Our target was bacterial translation initiation factor 1, a small protein associated with the start of protein synthesis. Its site was a patch of strands and glycine-rich loops beside a helix, ringed by positively charged side chains. Everything I say about structures and binding comes from computation, and none of it was measured.

The target sequence was: MSKNKSKNREGVVYSTDPDFSYEEDKENEVETSPPAQQKLIISLDKKGRAGKVVTLITGFVGTEEDIEGLCKKLKNKCGTGGSTKDGEILIQGDFREKIMALLAAEGYKVKKSGG

The starting design, a 66-residue minibinder, was: SMLTEEQLDILQKILMPLLTDEESDKMWKQYFDEIEDVEDDEEFFKIKNRIFSKYGRIVIEQLLNQ

Structure prediction before any mutation:
């Protein structure tokens, strides 16, 4: 007899308790929009930081987890450092062109600002 | 002792693959927060040295504790 953990059961699937009531299904209303519905603005920030430039990405609509995930992807692809702050992404250095290409490839609508 | 700008760039590249996602996020957030209003190059390098050395030590301590 194979070891029946008697568990081909997905117990979590049965959790229809108060955790999932219509009244309590009020999650963070900032759900992450699909890329095609987001308009991201890419700019260069030269203020402060002893003149070290930062590529700034604004306009992201989504959860904190998802913006952090996007930031991680961008900084890894650019081979540099980055962080999120106040719903924005900061990437160390001038990576505007590369980031535009990366975000467009993922389906985001992107536009350079400034200049 | 203070690392040079070139040595800091090397340290950054060494640290990035060794930090966990949480540590990397904390390091870069602290870095960007502390340099935001800095105008002076010497002050900037002192801040960068302190932060990257802190996380360098954290990585070394984690490796020694395995």
């Amino acid at each position: 007899m194979s070891k029946n953990k008697s568990k081909n059961r997905e117990g979590v699937v049965y959790s229809t308790d108060p955790d999932f009531s219509y009244e309590e299904d009020k999650e963070n209303e900032v759900e992450t929009s699909p890329p095609a519905q987001q308009k991201l603005i890419i700019s260069l920030d030269k203020k402060g930081r002893a003149g070290k430039v930062v590529t700034l990405i604004t306009g992201f609509v989504g959860t904190e987890e998802d913006i952090e995930g996007l930031c991680k992807k961008l900084k890894n692809k650019c081979g540099t450092g980055g962080s999120t702050k106040d719903g924005e992404i900061l990437i160390q250095g001038d990576f505007r062109e590369k980031i535009m290409a990366l975000l467009a490839a993922e389906g985001y609508k992107v536009k350079k600002s400034g200049g | 002792s203070m690392l040079t700008e070139e040595q800091l760039d090397i340290l950054q590249k060494i640290l990035m693959p060794l930090l966990t996602d949480e540590e990397s996020d904390k390091m870069w957030k602290q870095y960007f927060d502390e340099i935001e209003d800095v105008e002076d190059d010497e002050e900037f390098f002192k801040i960068k040295n302190r932060i990257f050395s802190k996380y360098g030590r954290i990585v070394i301590e984690q490796l020694l504790n395995q």

At the outset, the binder's second helix laid W28 and F32 over the target's G82 and Q92, and offered acidic residues to the target's K72, K75 and K85. The first helix reached the target's T80, and the third its A50 and K52. Each trial made one mutation in the binder and compared it with the parent sequence, meaning the best design up to that point.

We began in the first helix with M16I, which was predicted to be roughly neutral for binding. Methionine had rested against the target's T80, and isoleucine did the same. In this parent, one greasy side chain apparently served about as well as the other.

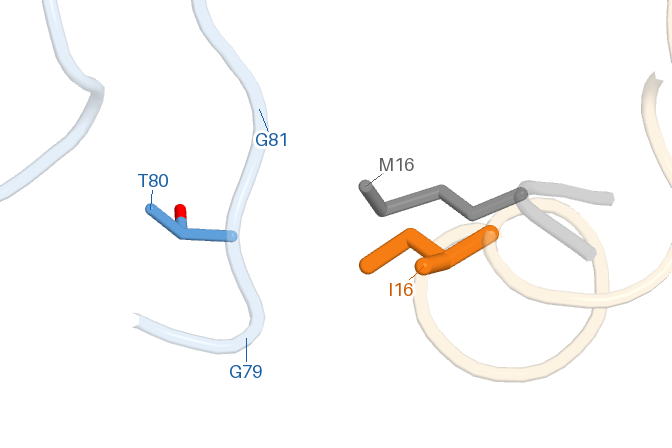
M16I near the target's G79, T80 and G81, with the old side chain in gray, the new one in orange and target residues in blue. Only one of the repeated predictions is pictured each time, with dashes for its possible hydrogen bonds; only those that persist from model to model count as bonds in the text.

A turn back along that helix, variant Q12T behaved in the model much like the parent sequence. Glutamine had hydrogen-bonded to the target's Q92, while the shorter threonine made no lasting contact. The binder's S24 and Y31 also lost hydrogen bonds to the target, so these polar links seemed dispensable at this stage.

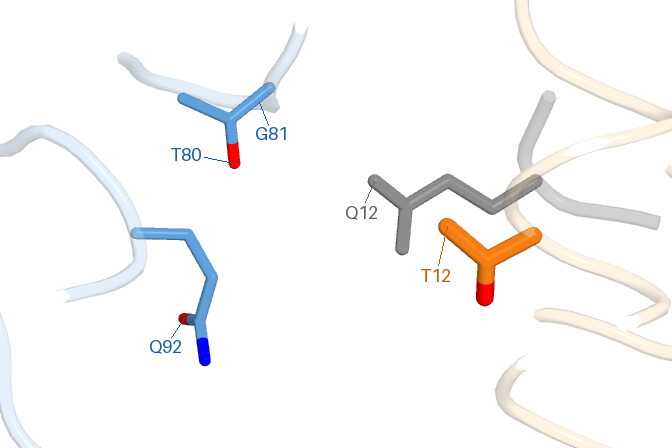
Q12T with the target's T80, G81 and Q92.

For Y31Q, in the second helix, the computed consequence was a loss of binding. Tyrosine had both leaned against the target's Q92 and hydrogen-bonded to it. With glutamine, the variant could not be placed reliably on the target, hinting that a polar tip was no substitute for the aromatic ring.

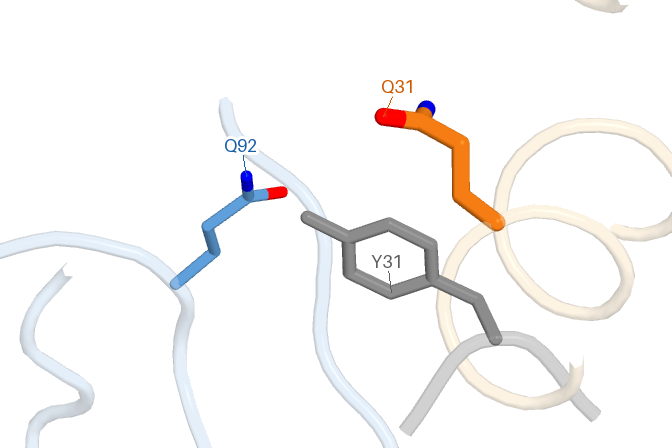
Y31Q beside the target's Q92.

In the presence of K48R, in the third helix, predicted binding appeared greatly enhanced, and this variant became the parent sequence. Lysine had made no stable contact, whereas arginine lay against the target's K52, despite their shared positive charge. The binder's I35 and E36 gained backbone hydrogen bonds with the target's R49 and K47, while its Q12, M16 and D21 each gave up an interaction. Arginine's flat end may have offered a packing surface that helped reseat the binder, though the contacts did not fully explain so large a gain.

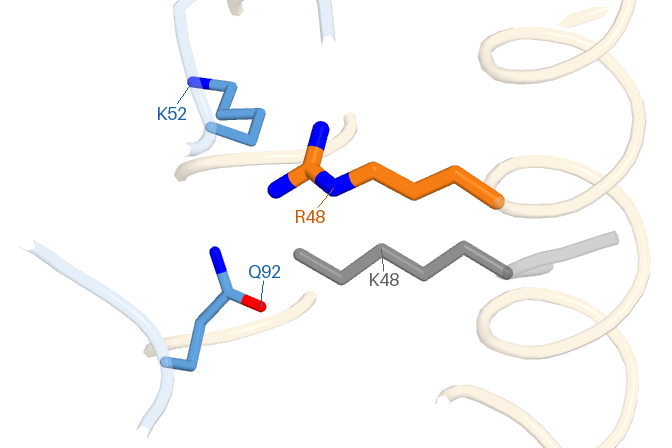
K48R with the target's K52 and Q92.

Next came K29E, in the second helix, which the prediction classed as strongly affinity-lowering. Lysine had only grazed the target's S83 and T84, and the glutamate variant found no dependable binding position. So light a contact did not account for the outcome. Perhaps the charge reversal unsettled an already acidic helix.

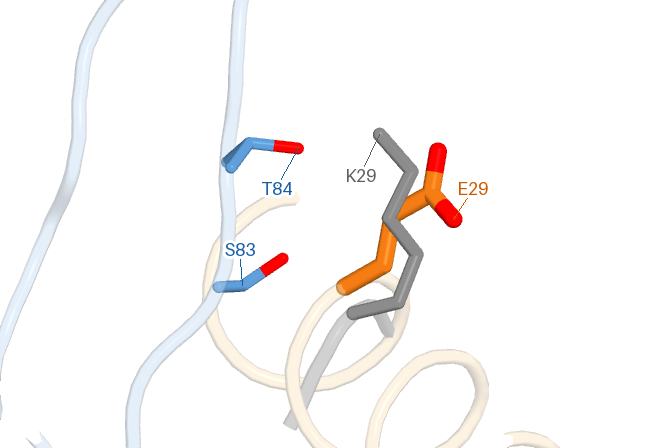
K29E near the target's S83 and T84.

The complex with F44D, in the third helix, was predicted to hold together far less tightly than the parent's. Phenylalanine had nestled against the target's R49 and K52, and with aspartate the placement of the binder became uncertain. You might expect an acid to suit those basic residues, but their long hydrocarbon stems probably needed a broad ring to lie against.

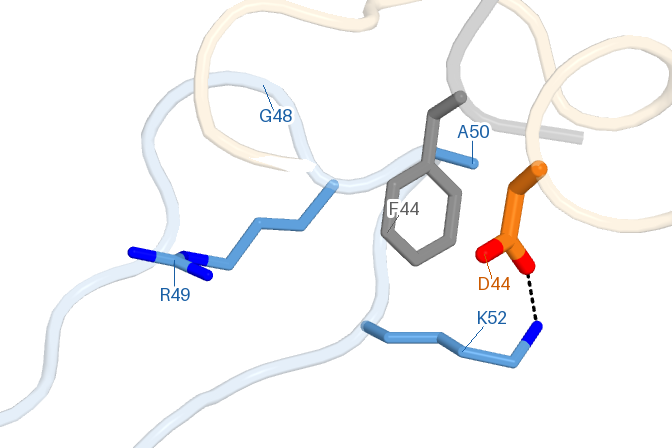
F44D with the target's G48, R49, A50 and K52.

E36K, at the end of the second helix, was computed to be unfavorable for binding. Glutamate had formed a salt bridge with the target's K85, although it also sat near the target's acidic D86. Lysine kept a backbone hydrogen bond to the target's K47 but put positive charge beside K85, plausibly turning attraction into repulsion.

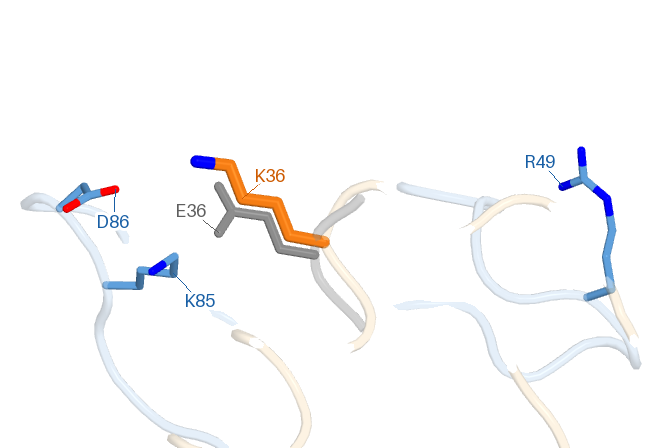
E36K among the target's R49, K85 and D86.

Back in the third helix, variant R48A behaved as a weaker binder in the model. Alanine no longer reached the target's K52, and new contacts from the binder's Y31, E36 and F45 evidently did not compensate. Since both lysine and alanine fell short of arginine, neither positive charge alone nor its removal seemed to supply what arginine did.

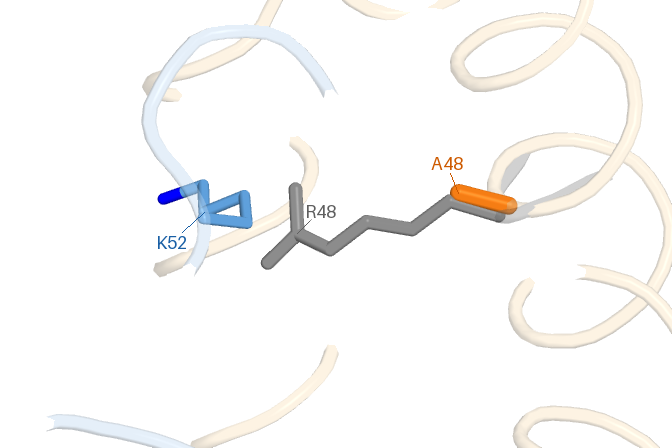
R48A beside the target's K52.

With Y31N, the predicted consequence was a large loss of binding. In this parent, tyrosine hydrogen-bonded to the target's Q92, and the asparagine variant had no trustworthy placement. Both amides tried here could form hydrogen bonds in principle, so I would infer that tyrosine's reach and bulk mattered.

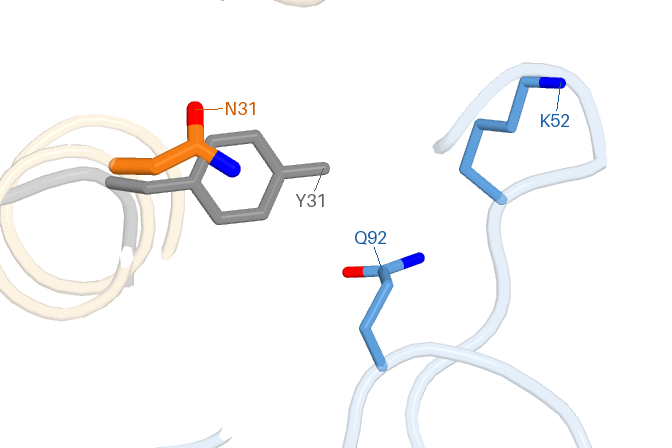
Y31N, laid onto the earlier design's pose, with the target's K52 and Q92.

When M16I was tried again, now alongside the binder's R48, modelled binding appeared enhanced, and the mutation joined the parent sequence. Methionine had come to merely brush the target's T80 and G81, and isoleucine restored firm contact with T80. That could explain the difference from the first trial, when methionine already made this contact and there was nothing to recover.

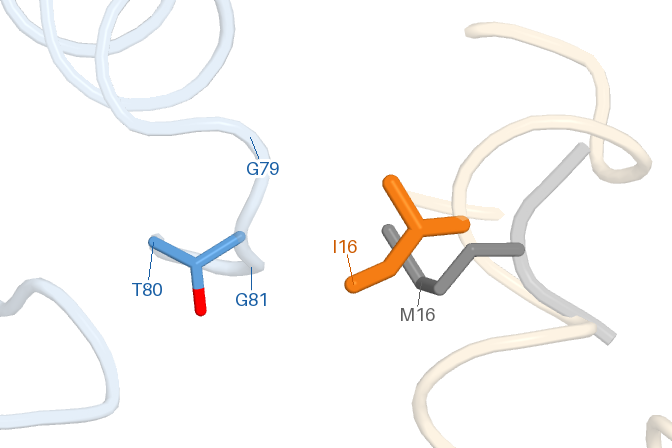
M16I with the target's G79, T80 and G81.

F44Y was predicted to be affinity-preserving, and the parent sequence stayed as it was. Phenylalanine had lain against the target's R49 and K52, and tyrosine lay against A50 and K52. Elsewhere, the binder's Q12, S24 and Y31 gained hydrogen bonds, while its D9 lost a salt bridge and its I35 a backbone hydrogen bond. With a ring still in place, these exchanges seemed to balance.

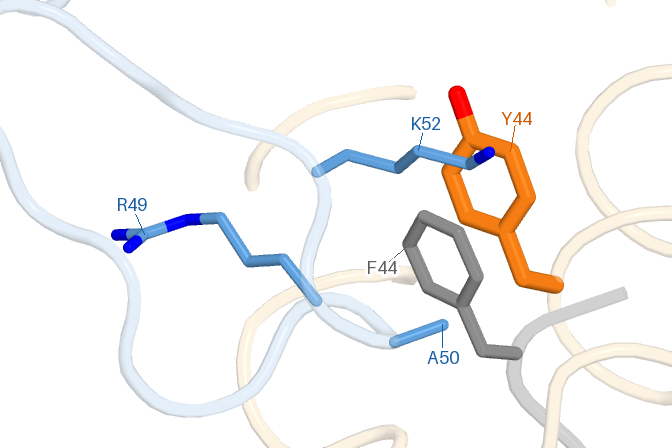
F44Y near the target's R49, A50 and K52.

The complex with Q12E was computed to be tighter than the parent's, so this mutation was carried forward. Glutamine had by now been only skimming the target's Q92. Glutamate settled against it and formed a hydrogen bond, and the binder's Y31 regained its own bond to Q92. A carboxylate is a strong acceptor for an amide's hydrogens, and its charge may also have suited the basic surroundings.

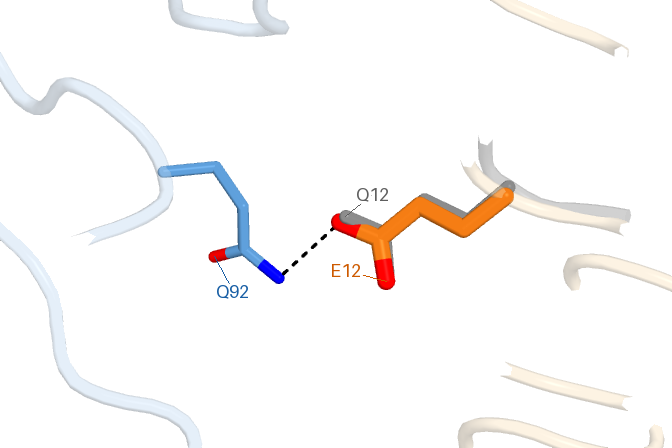
Q12E beside the target's Q92.

At the same position, E12H was predicted to be highly unfavorable for binding. Histidine lost glutamate's hold on the target's Q92 and only glanced off that residue and T80. The binder's I16 and Y31 lost their links to T80 and Q92 as well. Since small threonine had been tolerated earlier, the stiff ring may have disturbed its neighbors, besides giving up what glutamate added.

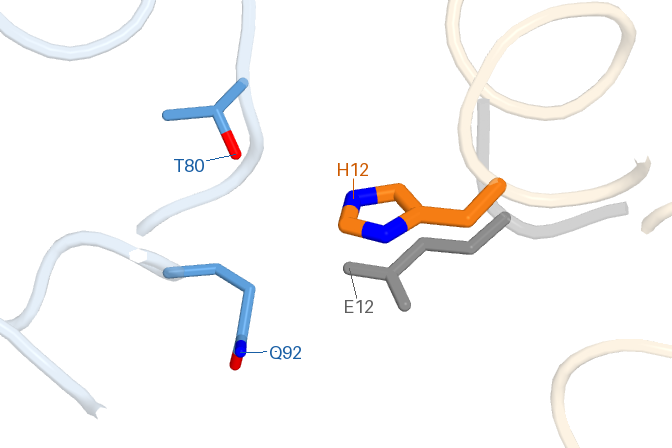
E12H with the target's T80 and Q92.

Variant I35E, in the second helix, behaved as a compromised binder in the calculations. Isoleucine had rested on the target's R49, and glutamate kept that contact and added a salt bridge. However, despite some gains elsewhere, the binder's I16, W28 and Y31 lost interactions with the target's T80, G82 and Q92. The new charge pair may have come at the expense of the central fit.

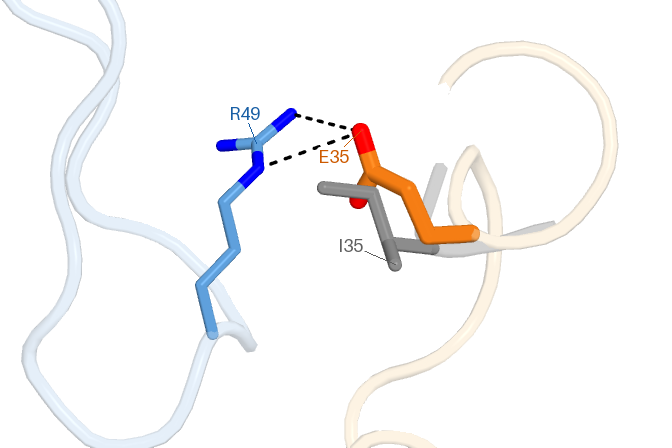
I35E beside the target's R49.

We then returned to F44Y, this time with E12 in the binder, and the computed consequence was essentially no difference. Phenylalanine had covered the target's R49, A50 and K52. Tyrosine held on to R49 and K52, though the binder's R48 eased away from K52. Again the extra hydroxyl seemed to bring no net benefit.

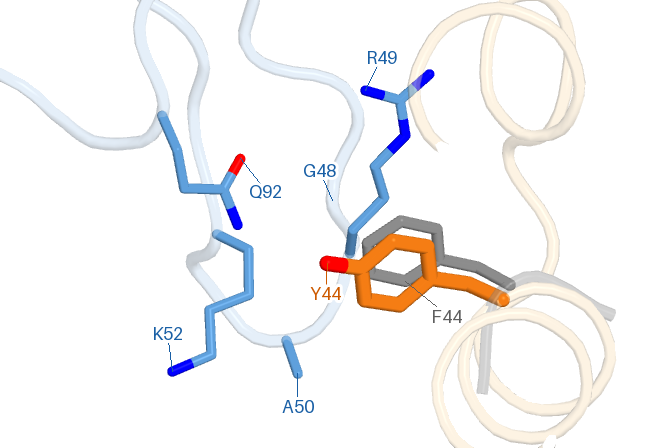
F44Y with the target's G48, R49, A50, K52 and Q92.

In the presence of F44D, retried on this same parent, predicted binding appeared sharply diminished. Where the ring had sat snugly on the target's R49, A50 and K52, aspartate made only faint contact with G48, R49 and A50. The binder's E12 and I16 also let go of the target's Q92 and T80, suggesting that the ring helped position the whole binder.

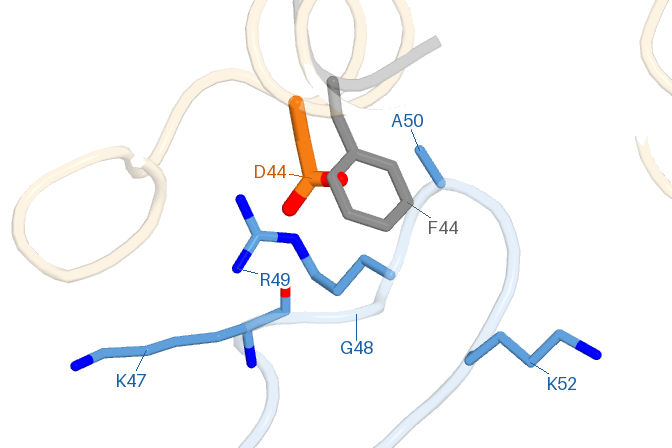
F44D among the target's K47, G48, R49, A50 and K52.

E36Q was classed by the prediction as affinity-preserving, and was not kept. Glutamine replaced the salt bridge to the target's K85 with a hydrogen bond, removed the like charge near D86, and made a backbone hydrogen bond to K47. Taken with E36K, this suggested that the position needed a partner for K85, but not necessarily a charged one.

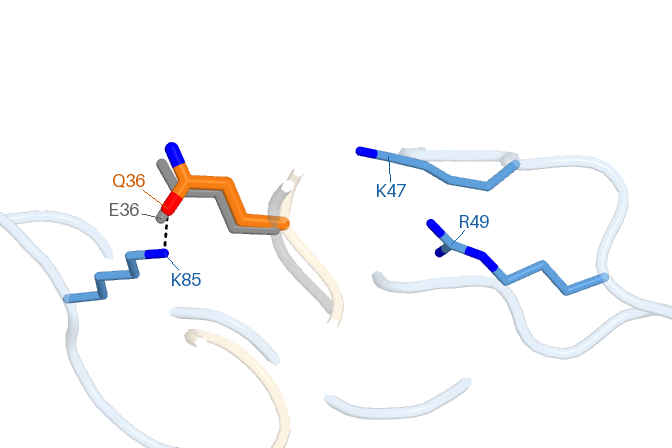
E36Q with the target's K47, R49 and K85.

The complex with E39Q, in the loop after the second helix, was expected to be about as tight as the parent's. Glutamate had just brushed the target's G48, and glutamine just brushed K47. At the fringe of the interface, this charge appeared to matter little.

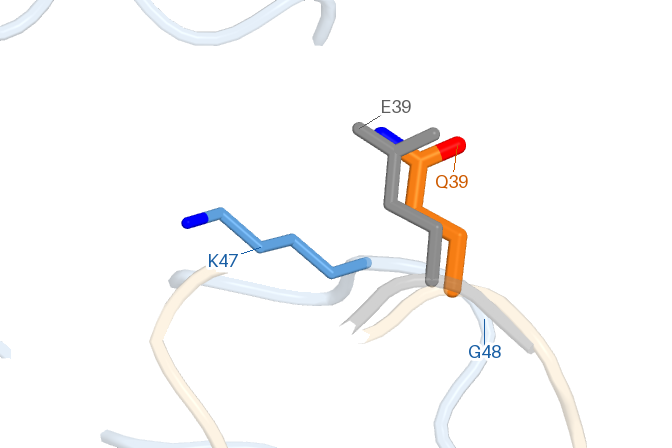
E39Q near the target's K47 and G48.

W28Y, in the middle of the second helix, was predicted to be very unfavorable for binding. Tyrosine touched the same target residues as tryptophan, namely G81, G82 and Q92. Yet the binder's Y31 and F32 both lost their hold on Q92, even as its K29 gained a hydrogen bond to the target's T84. Glycines leave the backbone exposed, and tryptophan's wider ring probably covered that surface better while supporting its neighbors.

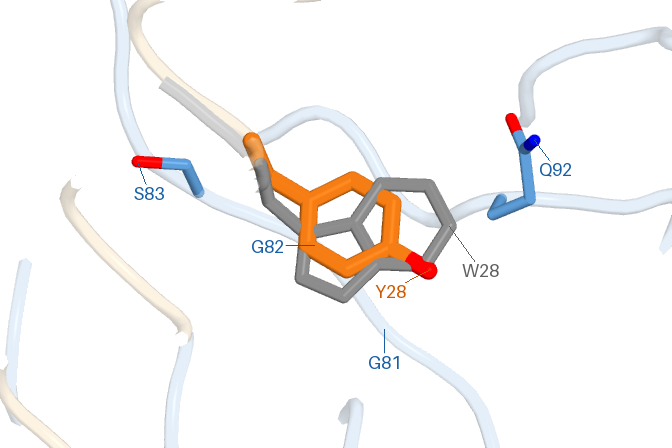
W28Y with the target's G81, G82, S83 and Q92.

That left the best design carrying K48R, M16I and Q12E. It was predicted to bind far better than the starting design, with a confidently modelled interface.

Its sequence was: SMLTEEQLDILEKILIPLLTDEESDKMWKQYFDEIEDVEDDEEFFKIRNRIFSKYGRIVIEQLLNQ

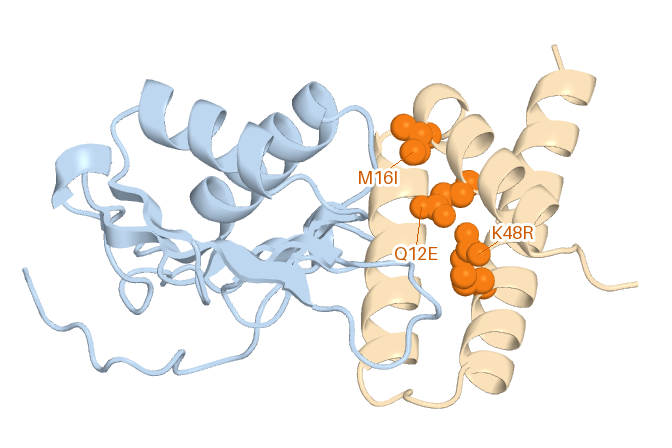
The whole final complex, with the target in pale blue, the binder in pale orange and the side chains that differ from the start as orange spheres.

So what did this target want from a binder? The predictions favored an aromatic center, with tryptophan at binder position 28 over the target's G81 and G82, and tyrosine at 31 reaching its Q92. The binder's F32 lay alongside, on the target's V54 and L90, though it was never varied. On one flank, the predictions favored glutamate at 12 for the target's Q92 and isoleucine at 16 for its T80. On the other, they favored phenylalanine or tyrosine at 44 and arginine at 48 against the target's K52, with isoleucine at 35 against its R49. Position 36 accepted glutamate or glutamine facing the target's K85, and the binder's D9, D21 and D33 formed salt bridges around the rim that went untested.

The predictions argued against shrinking or removing the rings at 28, 31 and 44, against histidine at 12, and against lysine at 36. They also warned against adding acids simply because the site was basic. At positions 29, 35 and 44, doing so weakened predicted binding, even when it created a salt bridge.